The target is tumor necrosis factor alpha-induced protein 8-like protein 2 A.

Target sequence: MEAFSSKDMAMQAQKKILSRMASKSVAQMFIDDNSSEVLDELYRVSKEHSGNRAEAQKVVKNMIKIAVKVGVLFRHEKFSAEELSIAQEFRKKLHHGAMTAISFQEVEFTFDKSVMINLLSDCRDLLLKLVEKHLTPKSLDRIRHVFNHYSNPELLTHLYDPQGNLWSNLSKICSGLNRMIEEGKL

Starting nanobody, numbered sequentially along the chain: QVQLQESGGGLVQAGGSLRLSCAASGSIDDILAMGWYRQAPGKEREFVAGILLERYAEYADSVKGRFTISRDNAKNTVYLQMNSLKPEDTAVYYCAVAVIDLGGRRISDISAYDYWGQGTQVTVSS

Backbone model:
Amino acid sequence: MEAFSSKDMAMQAQKKILSRMASKSVAQMFIDDNSSEVLDELYRVSKEHSGNRAEAQKVVKNMIKIAVKVGVLFRHEKFSAEELSIAQEFRKKLHHGAMTAISFQEVEFTFDKSVMINLLSDCRDLLLKLVEKHLTPKSLDRIRHVFNHYSNPELLTHLYDPQGNLWSNLSKICSGLNRMIEEGKL
Amino acid sequence: QVQLQESGGGLVQAGGSLRLSCAASGSIDDILAMGWYRQAPGKEREFVAGILLERYAEYADSVKGRFTISRDNAKNTVYLQMNSLKPEDTAVYYCAVAVIDLGGRRISDISAYDYWGQGTQVTVSS
């Protein structure tokens, strides 16, 4: 595969399902263009750091599966008032994490991997708390898998090395995160 | 690539009970909803019961209080317990699954489902 695209991956899986239905608009409801760009770069980071294409694809697939299930729960109003408060806290922590990730690249000598690990762990724990009464243990394991994968200290050190081969990928991730913040999505 | 196999249909006297099963195999980790539909001769296929994300059941008004949908979380098998059966419950019963985002559609919307089983006949004699 010459290039990876999370939008293409989601659409390819859906094409097998939807080939009998002949509708591309359903597939595009899962991933917008900005989210797809960030997921693509997260895939490339995972692949380049680990050298394991199958693992990198699995991490991205798990992110998509989690997002779909959380979206279904939200749209069908399955969250209690307490859980909606946890969802707001999760969104705030994710926003803070995104702003911190951007700032660590923009401002020289500020990167602190322990700060990133703690922010990612907090997001993971909030998301688990939000969905623990609604989803199966397999889905909870997918959440842990995704967040633990990107909380890896060696991955974060590699990612934030200005002289490393992942710096341009980080720049594209941060650009995508910033656009999502500007659009009110984060 | 989800495959569905229904079982448990048959002939039963009015007032009796049947339990339908639908075993899902293949890419079963992705299932967002499972449902039962039925089709009597000369009629359109209609919603009977459905379960969202293995937890949230919905029922057609005509079967509420008589039918119970449940799922075995370990097996990806959905069950329809049918009690107090009436002759008007006579139909072919179809299992269906949704694996793609429902797109805001309710689980009672037939267009929400991506895969269908072959059906099992339920006949209720008076």

All structures and effects on binding described here come from computation, not experiment.

The first candidate makes the swap L52W in the binder's CDR2, and predicted binding is greatly reduced. Leu52 rests against the target's Val72 and His76, whereas the tryptophan version has no reliable docked position. The large, rigid indole probably does not fit the space that leucine fills.

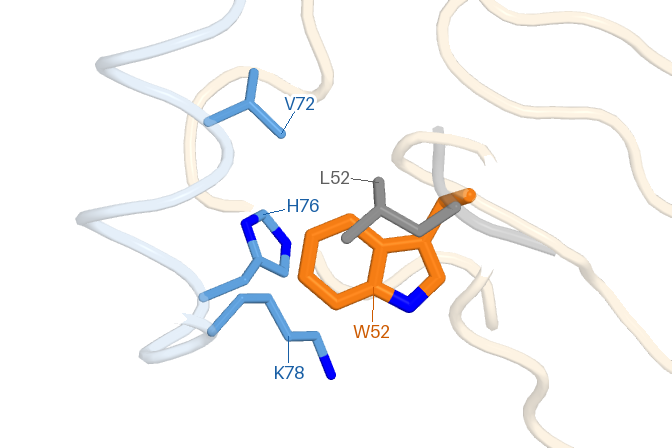
L52W laid onto the earlier pose near target Val72, His76 and Lys78, with the old side chain gray, the new one orange and target residues blue. These views use one predicted model apiece and draw its polar contacts as dashes; the discussion ignores those that don't recur across predictions.

With D30G in CDR1, predicted binding is reduced. Asp30 only grazes the target's Lys65, yet without it the binder cannot be placed with confidence. So faint a contact explains little, though glycine may loosen the loop, and it removes a negative charge near a lysine.

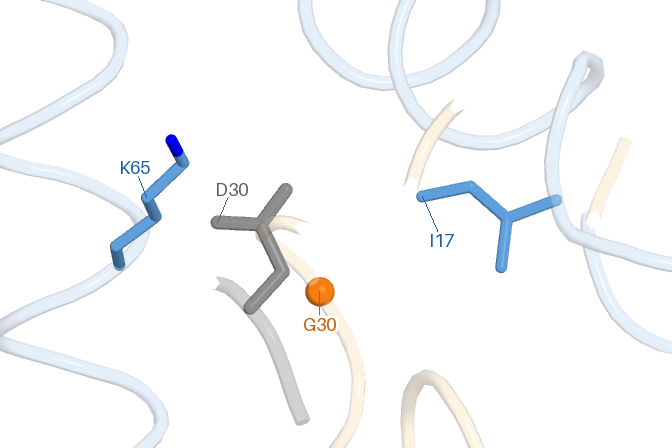
D30G with target Ile17 and Lys65.

Y56F, in CDR2, reduces predicted binding. Tyr56 lies against the target's Lys78 and hydrogen-bonds to its His134. Phenylalanine keeps the ring but lacks the hydroxyl, and the binding arrangement becomes uncertain, suggesting that this polar link helps locate the loop.

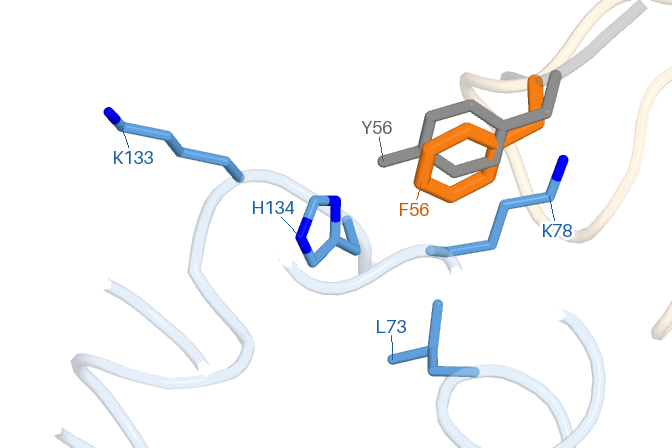
Y56F with target Leu73, Lys78, Lys133 and His134.

Next door, R55L sharply reduces predicted binding. Arg55 hydrogen-bonds to the backbone of the target's Lys133 and His134 and also leans on His134. Leucine has no side-chain donor to offer those backbone groups, which may be why no dependable pose emerges.

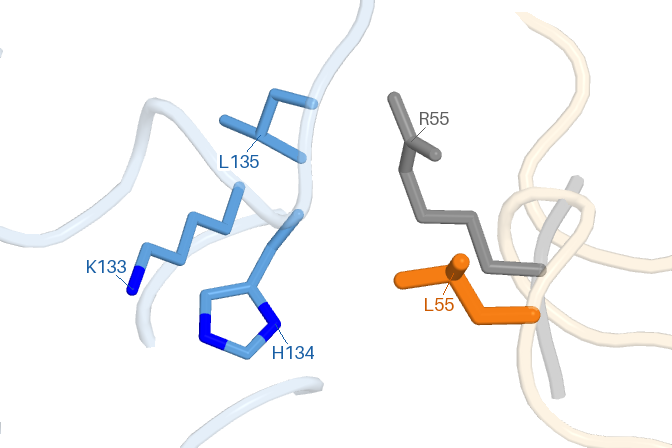
R55L laid onto the earlier pose near target Lys133, His134 and Leu135.

The next candidate carries G103D in CDR3, and predicted binding is reduced. Neither glycine nor aspartate holds a steady contact with the target here, although the binder shifts position. The contacts offer no explanation.

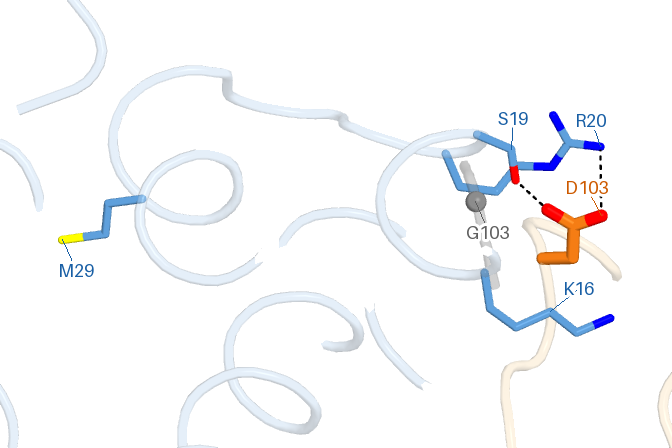
G103D with target Lys16, Ser19, Arg20 and Met29.

At the same position, G103Q improves predicted binding and becomes the best design so far. Gln103 only brushes the target's Val26 and Met29, but other contacts rearrange. The binder's Asp101 trades its salt bridge with target Arg75 for a backbone hydrogen bond, and Leu102 replaces Leu53 against target Val72. The binder's Arg105 loses its backbone hydrogen bond to target His76. The benefit may be indirect, with neutral glutamine settling the loop in a way aspartate does not.

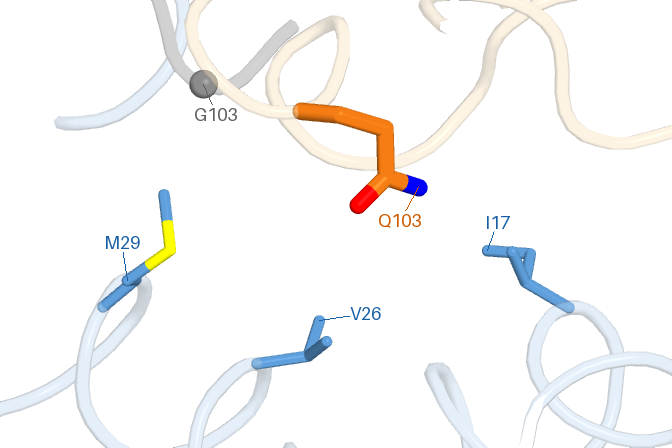
G103Q with target Ile17, Val26 and Met29.

Combining Y56S in CDR2 with G104S in CDR3 reduces predicted binding. Ser56 still meets the target's Lys78 but loses the hydrogen bond to His134, while Ser104 skims target Arg75 and His76. The binder shifts, its Asp30 and Leu32 leaving target Lys65, Val68 and Lys69 for Ser23 and Val26. The swaps cannot be separated, but the result fits the lesson of Phe56: tyrosine seems to supply both a hydroxyl and the reach to use it.

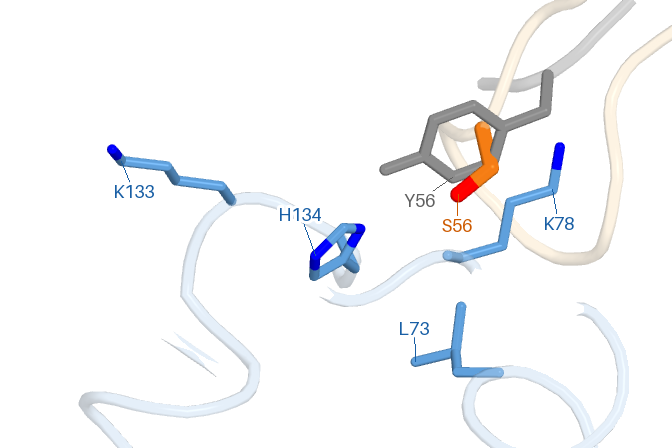
Y56S with target Leu73, Lys78, Lys133 and His134.

For L32Y in CDR1 together with Q103A in CDR3, predicted binding is greatly reduced. Leu32 sits against the target's Val68 and Lys69, and Gln103 has only glancing contacts. The variant has no trustworthy pose. Tyrosine may crowd the target's helix, but the loss of glutamine could also contribute.

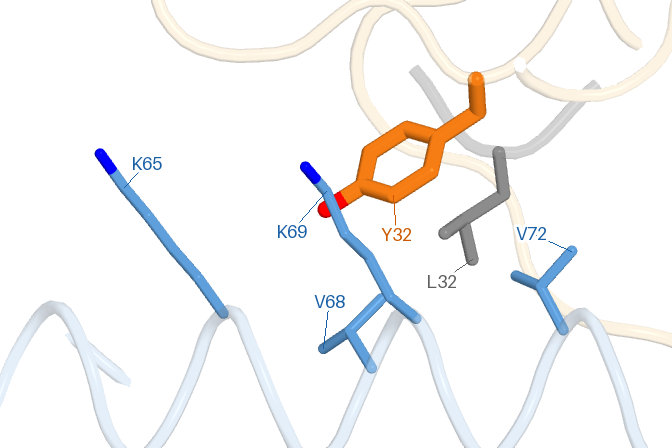
L32Y with target Lys65, Val68, Lys69 and Val72.

Predicted binding is reduced by R106N in CDR3. Arg106 lies against the target's His76, which the shorter asparagine hardly reaches. The binder's Asp101 also loses its hydrogen bond to target Arg75, Asp30 leaves target Lys65, and Leu53 takes Val72 back from Leu102. Arginine's length probably helps hold CDR3 in place.

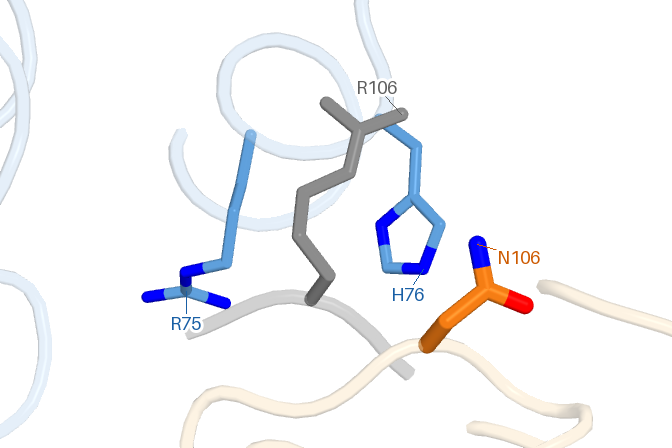
R106N with target Arg75 and His76.

D114T, further along CDR3, brings a large reduction in predicted binding. Asp114 makes only marginal contact with the target's Arg20, yet the threonine variant cannot be docked reliably. That contact hardly accounts for the effect; the aspartate may support the loop's shape or help offset the target's positive charge.

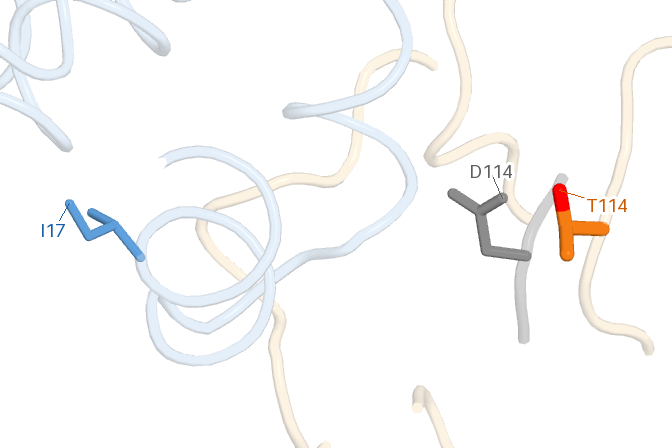
D114T with target Ile17.

The next candidate pairs R55K in CDR2 with S111K in CDR3. Predicted binding is improved, and both swaps join Gln103 in the best design so far. Arg55 here touches the target's His134 and hydrogen-bonds to its backbone; Lys55 bonds to the backbone of Lys133 instead, retaining the donor role that leucine lacks. Position 111 has no lasting target contact before or after. The binder's Gly104 and Ile107 gain backbone hydrogen bonds to target Arg75 and His76, respectively, while its Asp101 lets go of Arg75 and its Asp30 of Lys65. Neither swap can be credited alone.

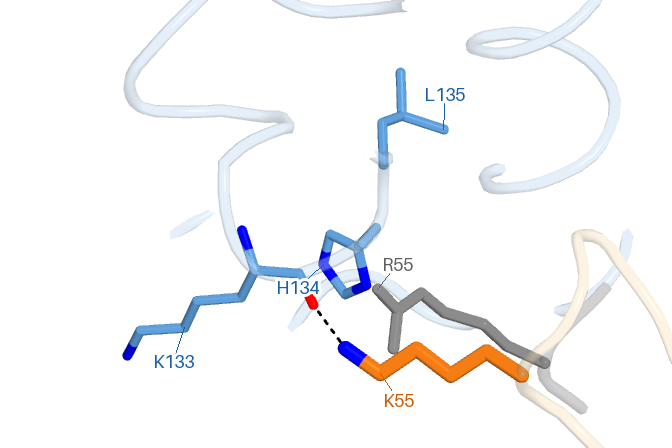
R55K with target Lys133, His134 and Leu135.

With L32F in CDR1, predicted binding is strongly reduced. Leucine's fit against the target's Val68 and Lys69 gives way to an unresolved pose. This time the aromatic swap stands alone, and together with Tyr32 it suggests that this spot lacks room for a ring.

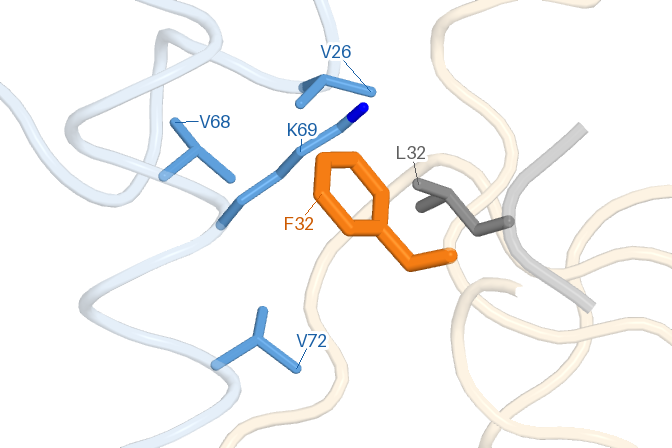
L32F with target Val26, Val68, Lys69 and Val72.

L52T in CDR2 plus Q103D in CDR3 greatly reduces predicted binding. Thr52 no longer holds the target's Val72 and His76, and the binder adopts a different pose. Gln103 had been grazing target Lys16 and Arg20; Asp103 now forms a salt bridge with Lys69 and hydrogen bonds with Thr136 and Ser139. These attractive-looking contacts apparently do not compensate for the old arrangement. Threonine may be too small and polar, but aspartate at 103 also fared poorly on its own.

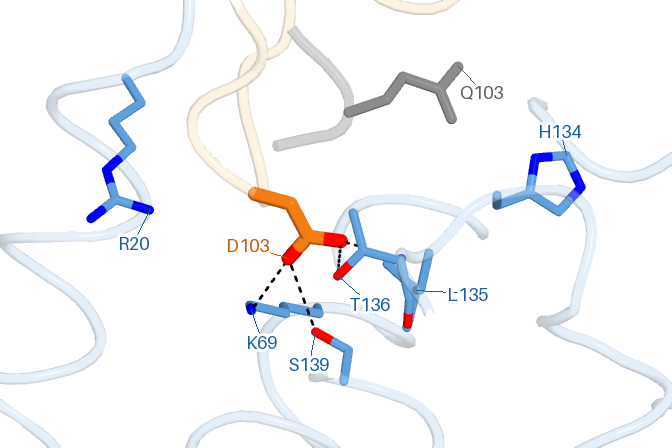
Q103D, with the old binder laid onto the new pose, near target Arg20, Lys69, His134, Leu135, Thr136 and Ser139.

R105G in CDR3 improves predicted binding and is carried into the best design so far. Arg105 sits close to the target's Arg20, positive charge beside positive charge, whereas Gly105 makes a backbone hydrogen bond to target Arg75. The binder's Asp101 regains its backbone bond to Arg75, and its Asp29 gains a salt bridge with target Lys61. Glycine probably both relieves repulsion and lets the main chain approach the target.

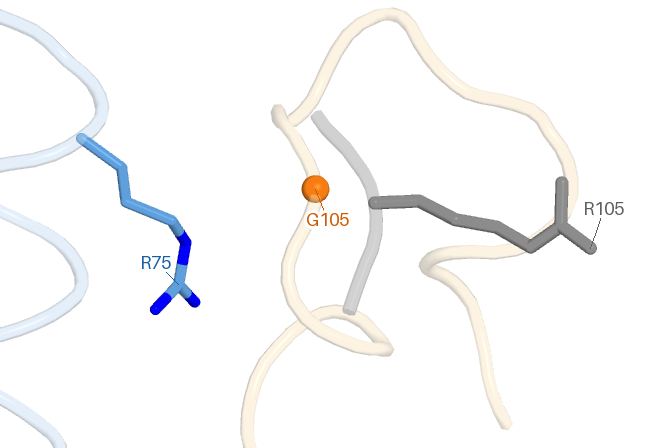
R105G with target Arg75.

When L52Y in CDR2 accompanies G105M in CDR3, predicted binding is much reduced. Tyr52 keeps the target's His76 but loses Val72, and Met105 gives up the bond to Arg75, only brushing His76. The binder shifts, and its Asp101, Arg106 and Ile107 lose their hydrogen bonds to target Arg75 and His76. Either swap could be responsible, since tyrosine echoes the bulk of Trp52 and methionine takes away glycine's flexibility.

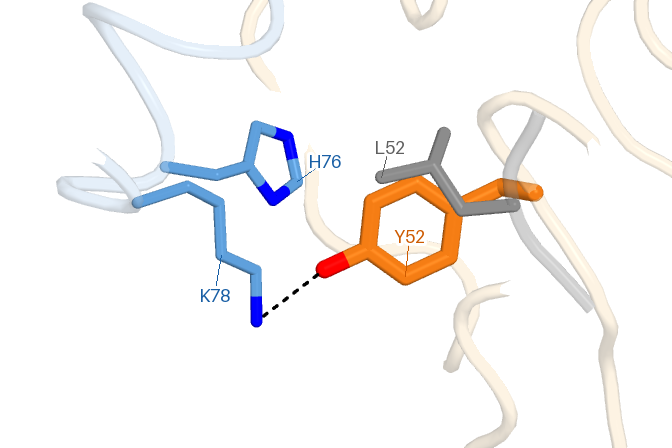
L52Y, with the old binder laid onto the new pose, near target His76 and Lys78.

The CDR2 swap L53I reduces predicted binding. Leu53 nestles among the target's Lys69, Val72, Leu73 and Leu135, and isoleucine keeps all but Val72. The two side chains are the same size, so the likely cause is shape: isoleucine branches closer to the backbone.

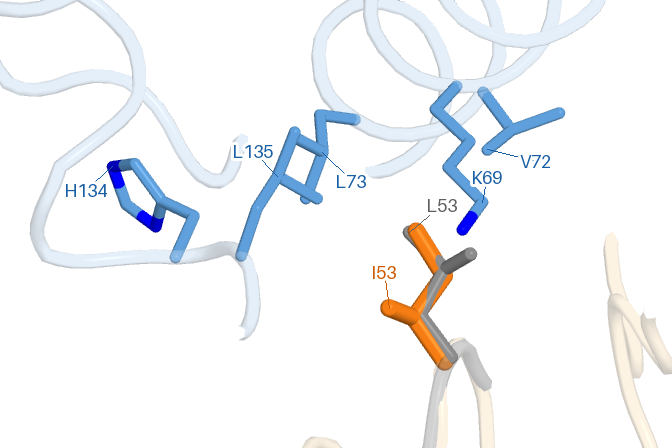
L53I with target Lys69, Val72, Leu73, His134 and Leu135.

The best design overall carries R55K, G103Q, R105G and S111K. Its predicted binding is greatly improved over the start, and its interface is modelled with confidence.

Final sequence: QVQLQESGGGLVQAGGSLRLSCAASGSIDDILAMGWYRQAPGKEREFVAGILLEKYAEYADSVKGRFTISRDNAKNTVYLQMNSLKPEDTAVYYCAVAVIDLQGGRISDIKAYDYWGQGTQVTVSS

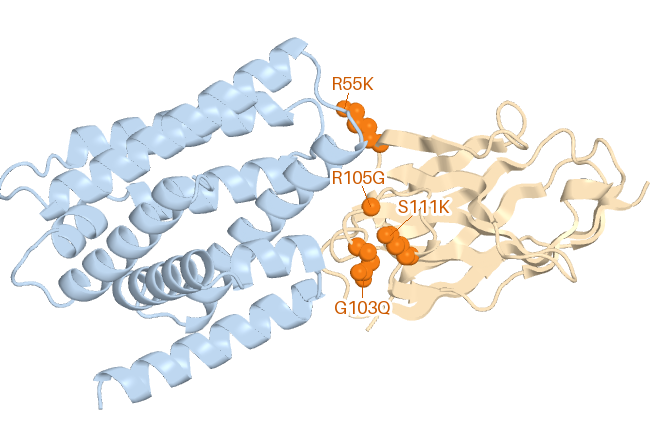
The final complex, with the target pale blue, the binder pale orange and side chains that differ from the start as orange spheres.

The predictions favor a binder that covers the target's helical patch of Val68, Val72 and Leu73 with leucines at positions 32, 52 and 53, supported by Leu102. Aromatic rings at 32 or 52 are best avoided, and even isoleucine is a poorer fit at 53. Beside this patch, the target's Lys133 and His134 suit a long hydrogen-bond donor at binder position 55, lysine or arginine, and a tyrosine with its hydroxyl at 56.

The target's Arg75 and His76 are held largely through backbone hydrogen bonds involving binder residues 101 and 104 to 107. Here the predictions favor glycine at 105 and a long arginine at 106, with glutamine rather than aspartate at 103. In CDR1, the binder's Asp29 pairs with target Lys61 and Lys65, and its Asp30 with Lys69 and Arg142. Keeping these acidic residues and the binder's Asp114, while avoiding positive charge next to the target's Arg20, suits this basic surface.